Tuning a minibinder against the flagellar protein FlaF

The starting design is a 68-residue minibinder that lays its second and third helices against a mostly helical face of FlaF from Breoghania. All structures and outcomes here come from a structural model, so they are plausible predictions that have not been checked by experiment.

The target sequence, possibly just one domain of the protein: MYNQATAAYQKMSQTGVNPRDLEATLLMKAAGKLQNVVDHWDEVSRSELSEQLTYNRRLWTFLLAAVSEADNPLPEAIKLNITNLGVFIMNRTLEVMYKPDPQRLLSLISINRNIAEGLRGRG

The starting binder: MTPDELEKKLRDLLDAHPDNKHVKDYRFLANLVVKDAKENPDDPSAISFLSDFLEEAIKYFKKEVANQ

Predicted complex (target, then binder):
């Protein structure tokens, strides 16, 4: 099944110009930090969990600001999707801070990785 | 490194590549990240994010120079 969002990402990748490589790299770094928390779930403190969740929330705040720029070249459907996911990320972050749950943390990691892949195009 | 030292390195890096195709996007995000770190001096995650941002910007511009 073809997806116009996927096609747009592939076209950007084919030109050798990807204006969102920085955002994709930062999304992967934040996902890696959260994955490390999951991998050491029984050992990490609430303070360590909160720190990595806050790092990811910060990133999504900056990402939302970036997609709101008038000259951002991403397709409008992709900008809307990132905005809606940003709202989900903010809410889920609060949920995990007050009630730690490794499965909810995995959802944040998956979203970061999927958006990063989309921003870079699938290689 | 302090936020002021990180900011200086980041701005010097971007100012050295004014014609790069992505430098405008880097400047936009750099302004937000630097402002966040300066407004939250007691938040180690803000400083950590600024440090990571600088590290990734350095990698990008080194790669671009090598490809020219």
């Amino acid at each position: 099944m073809y997806n116009q969002a996927t096609a747009a990402y592939q076209k950007m990748s084919q030109t050798g110009v990807n204006p969102r490589d920085l955002e994709a790299t930062l999304l992967m770094k934040a996902a890696g930090k959260l994955q490390n928390v999951v991998d050491h779930w029984d050992e990490v403190s609430r303070s360590e969990l909160s720190e990595q969740l806050t790092y990811n929330r910060r990133l999504w705040t900056f990402l939302l600001a970036a997609v709101s720029e008038a000259d951002n070249p991403l397709p409008e459907a992709i900008k809307l999707n990132i905005t809606n996911l940003g709202v989900f990320i903010m809410n889920r972050t609060l949920e995990v801070m007050y009630k730690p749950d490794p499965q909810r943390l995995l959802s944040l990691i998956s979203i970061n990785r999927n958006i990063a892949e989309g921003l870079r195009g699938r290689g | 490194m302090t936020p002021d030292e990180l900011e200086k390195k980041l701005r010097d890096l971007l100012d050295a590549h004014p014609d790069n195709k992505h430098v405008k996007d880097y400047r936009f995000l750099a302004n937000l990240v630097v402002k966040d770190a300066k407004e939250n001096p007691d938040d180690p995650s803000a400083i950590s994010f600024l440090s990571d941002f600088l590290e990734e910007a350095i990698k990008y511009f080194k790669k671009e120079v090598a490809n020219q």

In the middle of the interface, binder L29, L32, V33 and F49 gather around target F62. Beside them, target R58 forms salt bridges with binder D36 and D43 and a hydrogen bond with binder S45. Further along helix 3, binder D52 and E56 meet target K29, K33 and Y55, while the start of helix 2 faces the target loops around P19 and D71. Each round applies one or more swaps to the incumbent, the best design so far.

Round 1 tries P44K, and predicted binding is about unchanged. At the start of binder helix 3, neither the proline nor the lysine holds a steady target contact. Binder K21 loses its touch on target V17, apparently at little cost. The starting design stays.

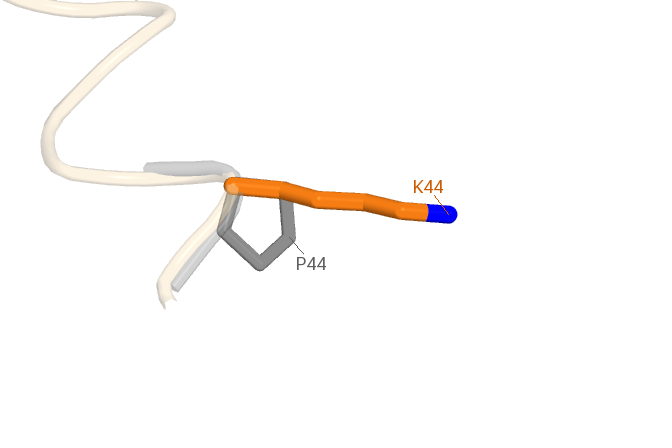
P44K, with the old side chain gray and the new one orange; target residues, blue in the close-ups, are too distant to be drawn here. Here and below, any dashes link polar atoms that lie close in one sampled model; the text goes by what most predictions agree on, which may be fewer bonds.

Round 2, D43L+S48V+E56S, gives a far poorer predicted binder. Binder D43 had paired with target R58, E56 with target K29, and S48 had no steady partner. The variant cannot be placed reliably on the target. Removing two acids that face basic residues is a plausible cause, though no single swap can be blamed.

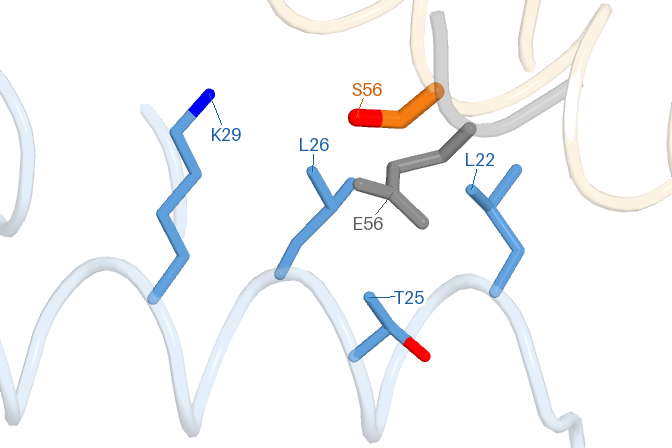
E56S beside target L22, T25, L26 and K29.

In round 3, D36E+Y60F comes out ahead in the prediction. On helix 2, the longer E36 keeps the salt bridge to target R58 but gives up contact with target F62. On helix 3, Y60 had no steady contact, whereas F60 rests against target D21, L22 and T25. Dropping the hydroxyl may let the ring settle onto the leucine and the carbon atoms of its neighbors, but the swaps are only tested together. Both carry forward.

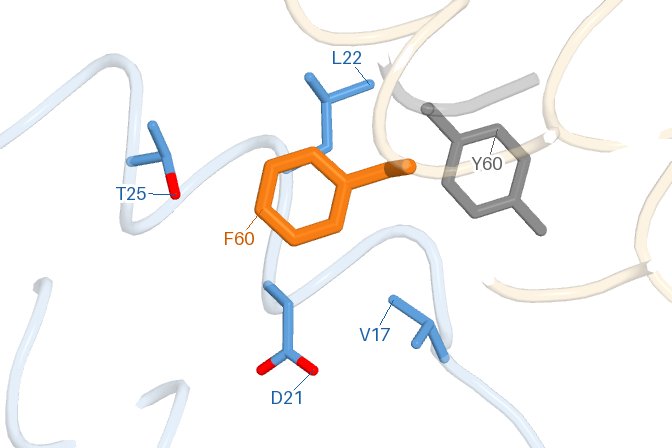
Y60F with target V17, D21, L22 and T25.

Round 4 introduces K21P, which is predicted to impair binding severely. Neither the incumbent's lysine nor the proline steadily touches the target, so contacts don't explain this. Proline restricts the backbone and might distort the loop leading into binder helix 2.

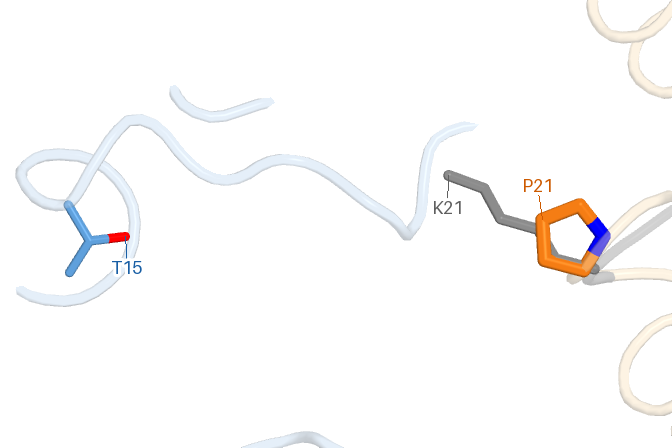
K21P near target T15.

With D43Y+F49W, the round 5 design is expected to be a much weaker binder. The tyrosine in the binder's loop loses D43's salt bridge to target R58 and finds no replacement. W49 still covers target Y55, L59 and F62, but trades target L26 for R58, and binder E36 and S45 lose their bonds to that arginine. The network around it seems to come apart, whether from the missing charge, the larger ring or both.

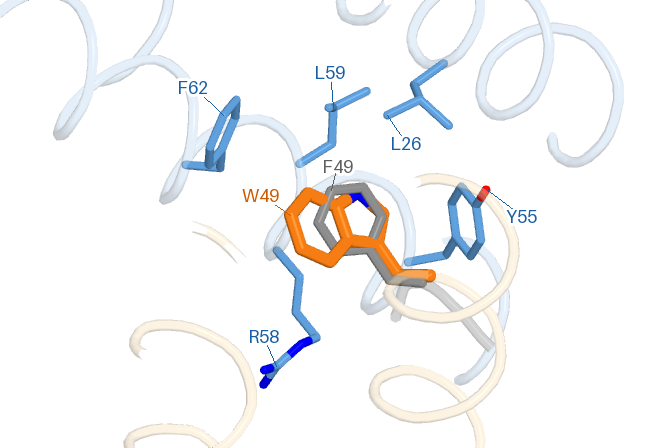
F49W among target L26, Y55, R58, L59 and F62.

Round 6 tests S45Q alone, and it falls far behind in the prediction. The serine, early in helix 3, sits against target T54 and Y55 and hydrogen bonds to target R58. Glutamine contacts target E51 and T54 and loses that bond, which suggests it is too long for the job.

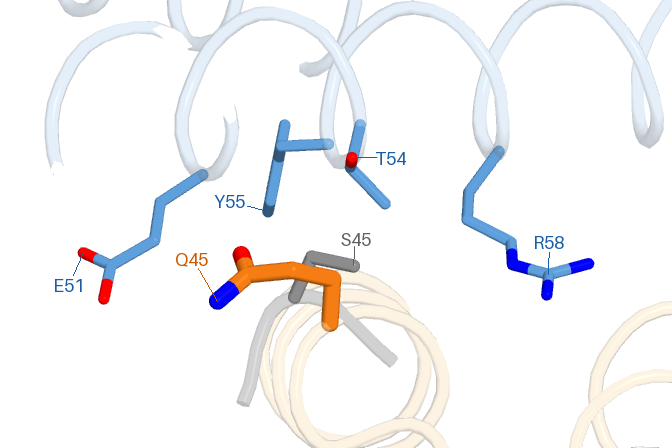
S45Q with target E51, T54, Y55 and R58.

K24A+L29V, in round 7, makes a much poorer predicted binder. Both swaps shorten side chains on helix 2. Alanine removes the salt bridge to target D71, while valine still reaches target F62. Binder H22 also slips off target N18 and P19. The lost charge pair may matter, as may valine's poorer fit in a helix.

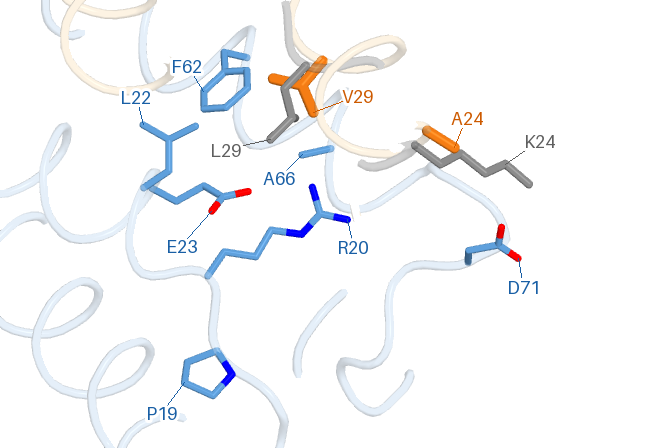
K24A and L29V with nearby target residues, including E23, F62, A66 and D71.

Round 8 pairs D25I+D52N and is predicted to impair binding greatly. In the incumbent, D25 lies against target P19, and D52 lies against target K29 and Y55, hydrogen bonding to the tyrosine. No trustworthy binding arrangement emerges for the variant. Neutralizing an acid beside target lysines could contribute, but so could the isoleucine.

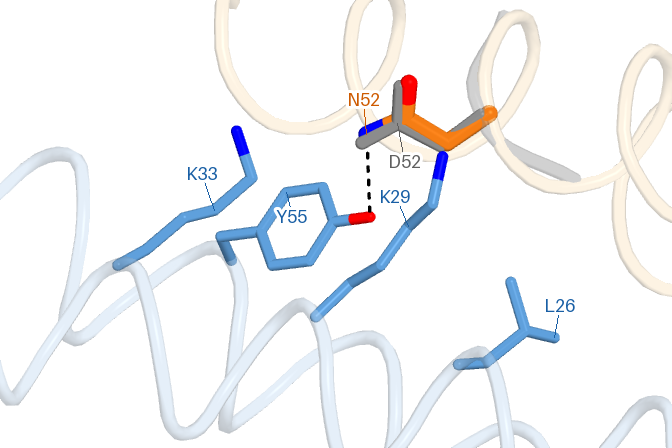
D52N beside target L26, K29, K33 and Y55.

Round 9 combines L29A+D52N+E56W, and the result is expected to be a far weaker binder. These swaps trim a leucine that touches target F62 and remove both acids beside target K29, including E56's salt bridge. The binder's position again becomes uncertain, perhaps because hydrophobic and charged contacts suffer together.

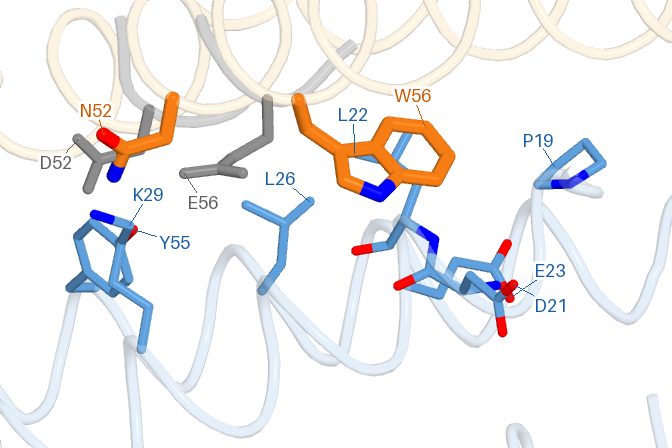
E56W and D52N, laid onto the earlier design's pose, with target residues including L22, L26, K29 and Y55.

In round 10, D52E+A57F+V65I comes out behind in the prediction. All three lie on helix 3. E52 forms a salt bridge with target K33, but loses the contact with target K29 and the hydrogen bond to target Y55. F57 leans on target L22, which alanine only grazed, and binder position 65 stays out of contact. Binder S45 and S48 also leave target Y55, so the new contacts may not repay a looser fit around that ring.

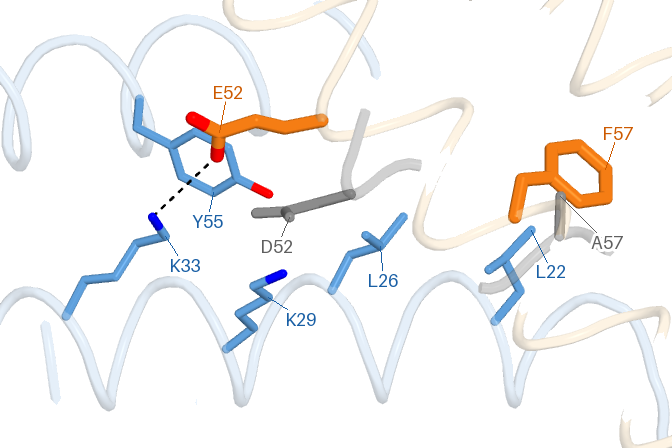
D52E and A57F with target L22, L26, K29, K33 and Y55.

D52W on its own, in round 11, yields a far poorer predicted binder. The variant has no dependable docked position. A bulky, neutral indole probably cannot stand in for a short acid that fits between target K29 and Y55.

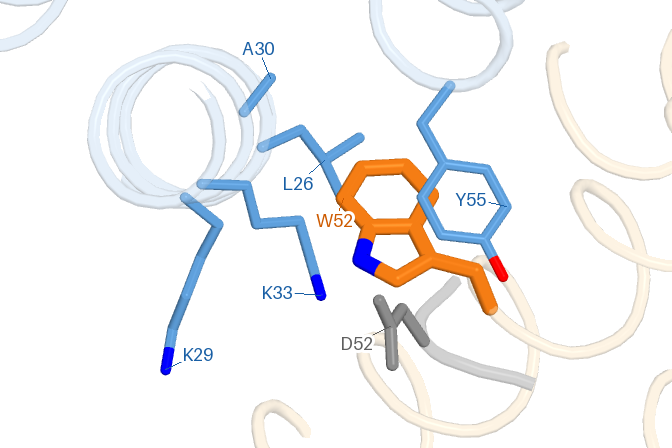
D52W next to target L26, K29, A30, K33 and Y55.

Round 12 brings E64I, which is predicted to improve binding. Neither side chain, near the end of helix 3, makes a steady target contact. Elsewhere, binder Y26 regains target L22 and binder H22 leaves target N18. The effect may be indirect, as the contacts offer no clear explanation. I64 joins E36 and F60 in the incumbent.

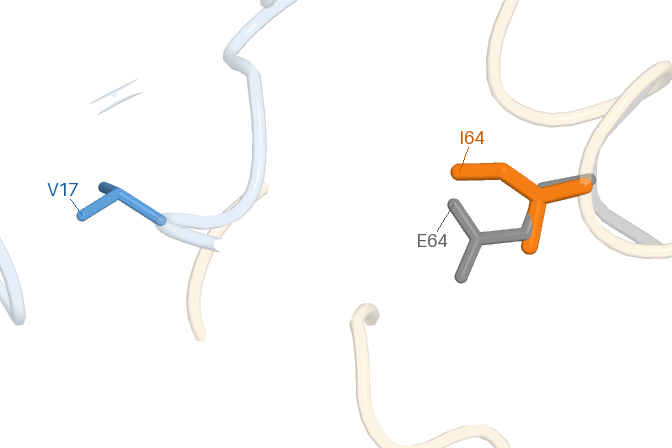
E64I near target V17.

With F49Q in round 13, the design is expected to be a much weaker binder. The phenylalanine on helix 3 spans target L26, Y55, L59 and F62. Glutamine keeps only Y55 of these, and hydrogen bonds to target R58 and the backbone of target E51. Binder S45 loses its contacts too. The new hydrogen bonds appear to be poor payment for vacating a hydrophobic patch.

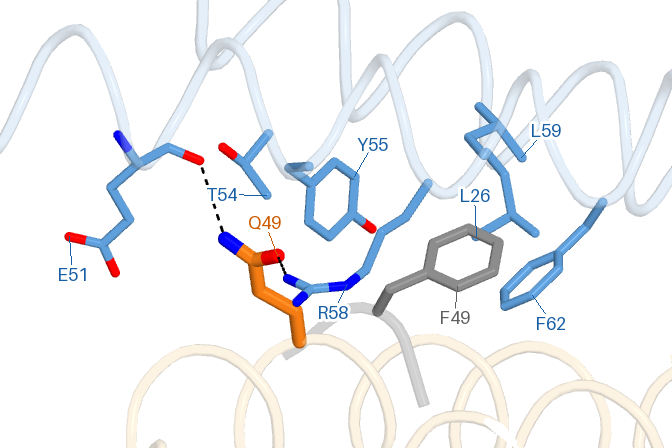
F49Q with target L26, E51, T54, Y55, R58, L59 and F62.

Round 14 applies H22F+D25Y+L32Y to helix 2 and gives a better predicted binder. H22 had no steady contact by this point, while F22 lies against target P19 and P73. Y25 gives up the aspartate's salt bridge to target R20, but hydrogen bonds to target E23 and N72 and also touches target A66 and P73. Y32 keeps the leucine's partners, target F62 and A65. Aromatic rings stack well on prolines, so the new loop contacts are a reasonable explanation, although no swap is isolated. All three carry forward.

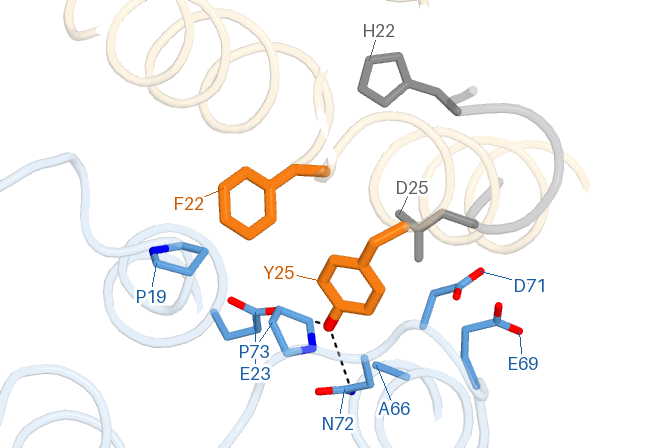
H22F and D25Y with target residues including P19, E23, A66, N72 and P73.

Round 15, K63E, leaves predicted binding essentially level. Either side chain, late in helix 3, merely brushes target V17, so reversing the charge probably has little to act on. The incumbent keeps K63.

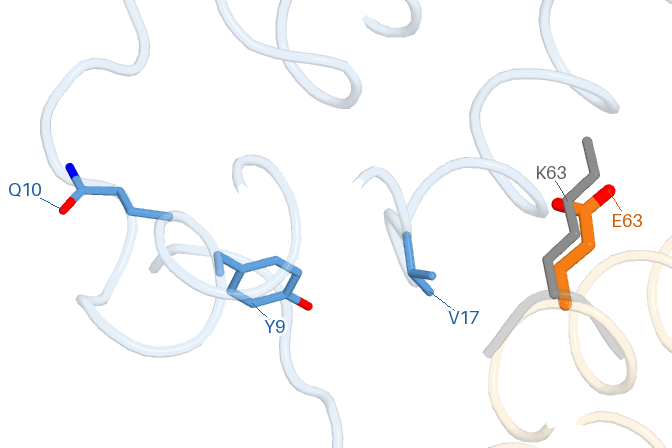
K63E with target Y9, Q10 and V17.

In round 16, L29Y+S45E comes out far behind in the prediction. Y29 retains target F62 and A66 and adds a hydrogen bond to target E23. E45, however, loses the bond to target R58 and puts a negative charge beside target E51. Binder F49 also leaves target F62, and binder F22 leaves target P73. Trouble at binder position 45 would fit round 6, but crowding by the tyrosine is possible too.

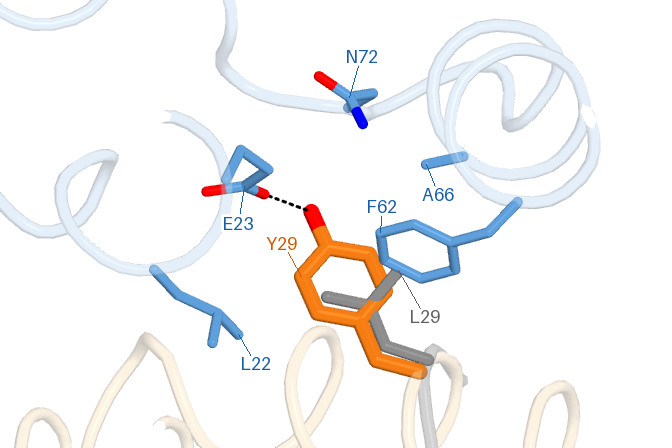
L29Y among target L22, E23, F62, A66 and N72.

The best design overall is the one from round 14, carrying H22F+D25Y+L32Y+D36E+Y60F+E64I. It is expected to be a much stronger binder than the start, and its interface is modelled with confidence.

Its sequence: MTPDELEKKLRDLLDAHPDNKFVKYYRFLANYVVKEAKENPDDPSAISFLSDFLEEAIKFFKKIVANQ

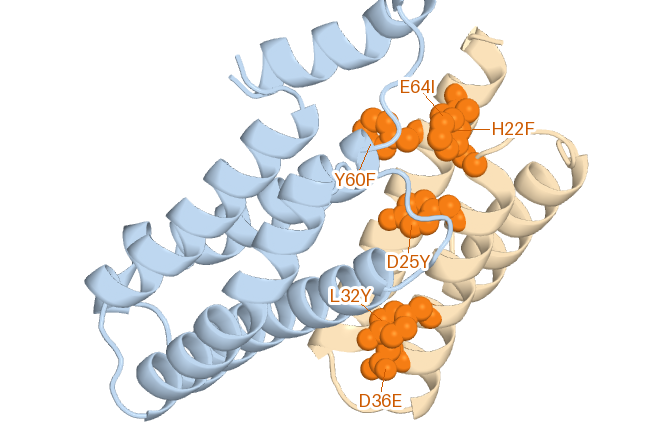
The whole final complex, with the target pale blue, the binder pale orange and side chains that differ from the start as orange spheres.

Against this target, the predictions favor a hydrophobic center: phenylalanine at binder position 49 on target Y55, L59 and F62, supported by binder L29, Y32, V33 and F53. Around it they favor closely fitted polar groups, with binder acids at 36 and 43 and a small serine at 45 for target R58, aspartate at 52 for target Y55, and glutamate at 56 for target K29. At the edges, they favor aromatics at binder 22 and 25 against the target's proline-bearing loops and at 60 against target L22, though that evidence comes from grouped swaps. Isoleucine at binder 64 helps without a steady contact.

The predictions argue against proline at binder 21, glutamine in place of the ring at 49, longer side chains at 45 and bulk at 52. They also disfavor combinations that shorten binder K24 and L29 together, or that strip away the acids facing target R58 and K29.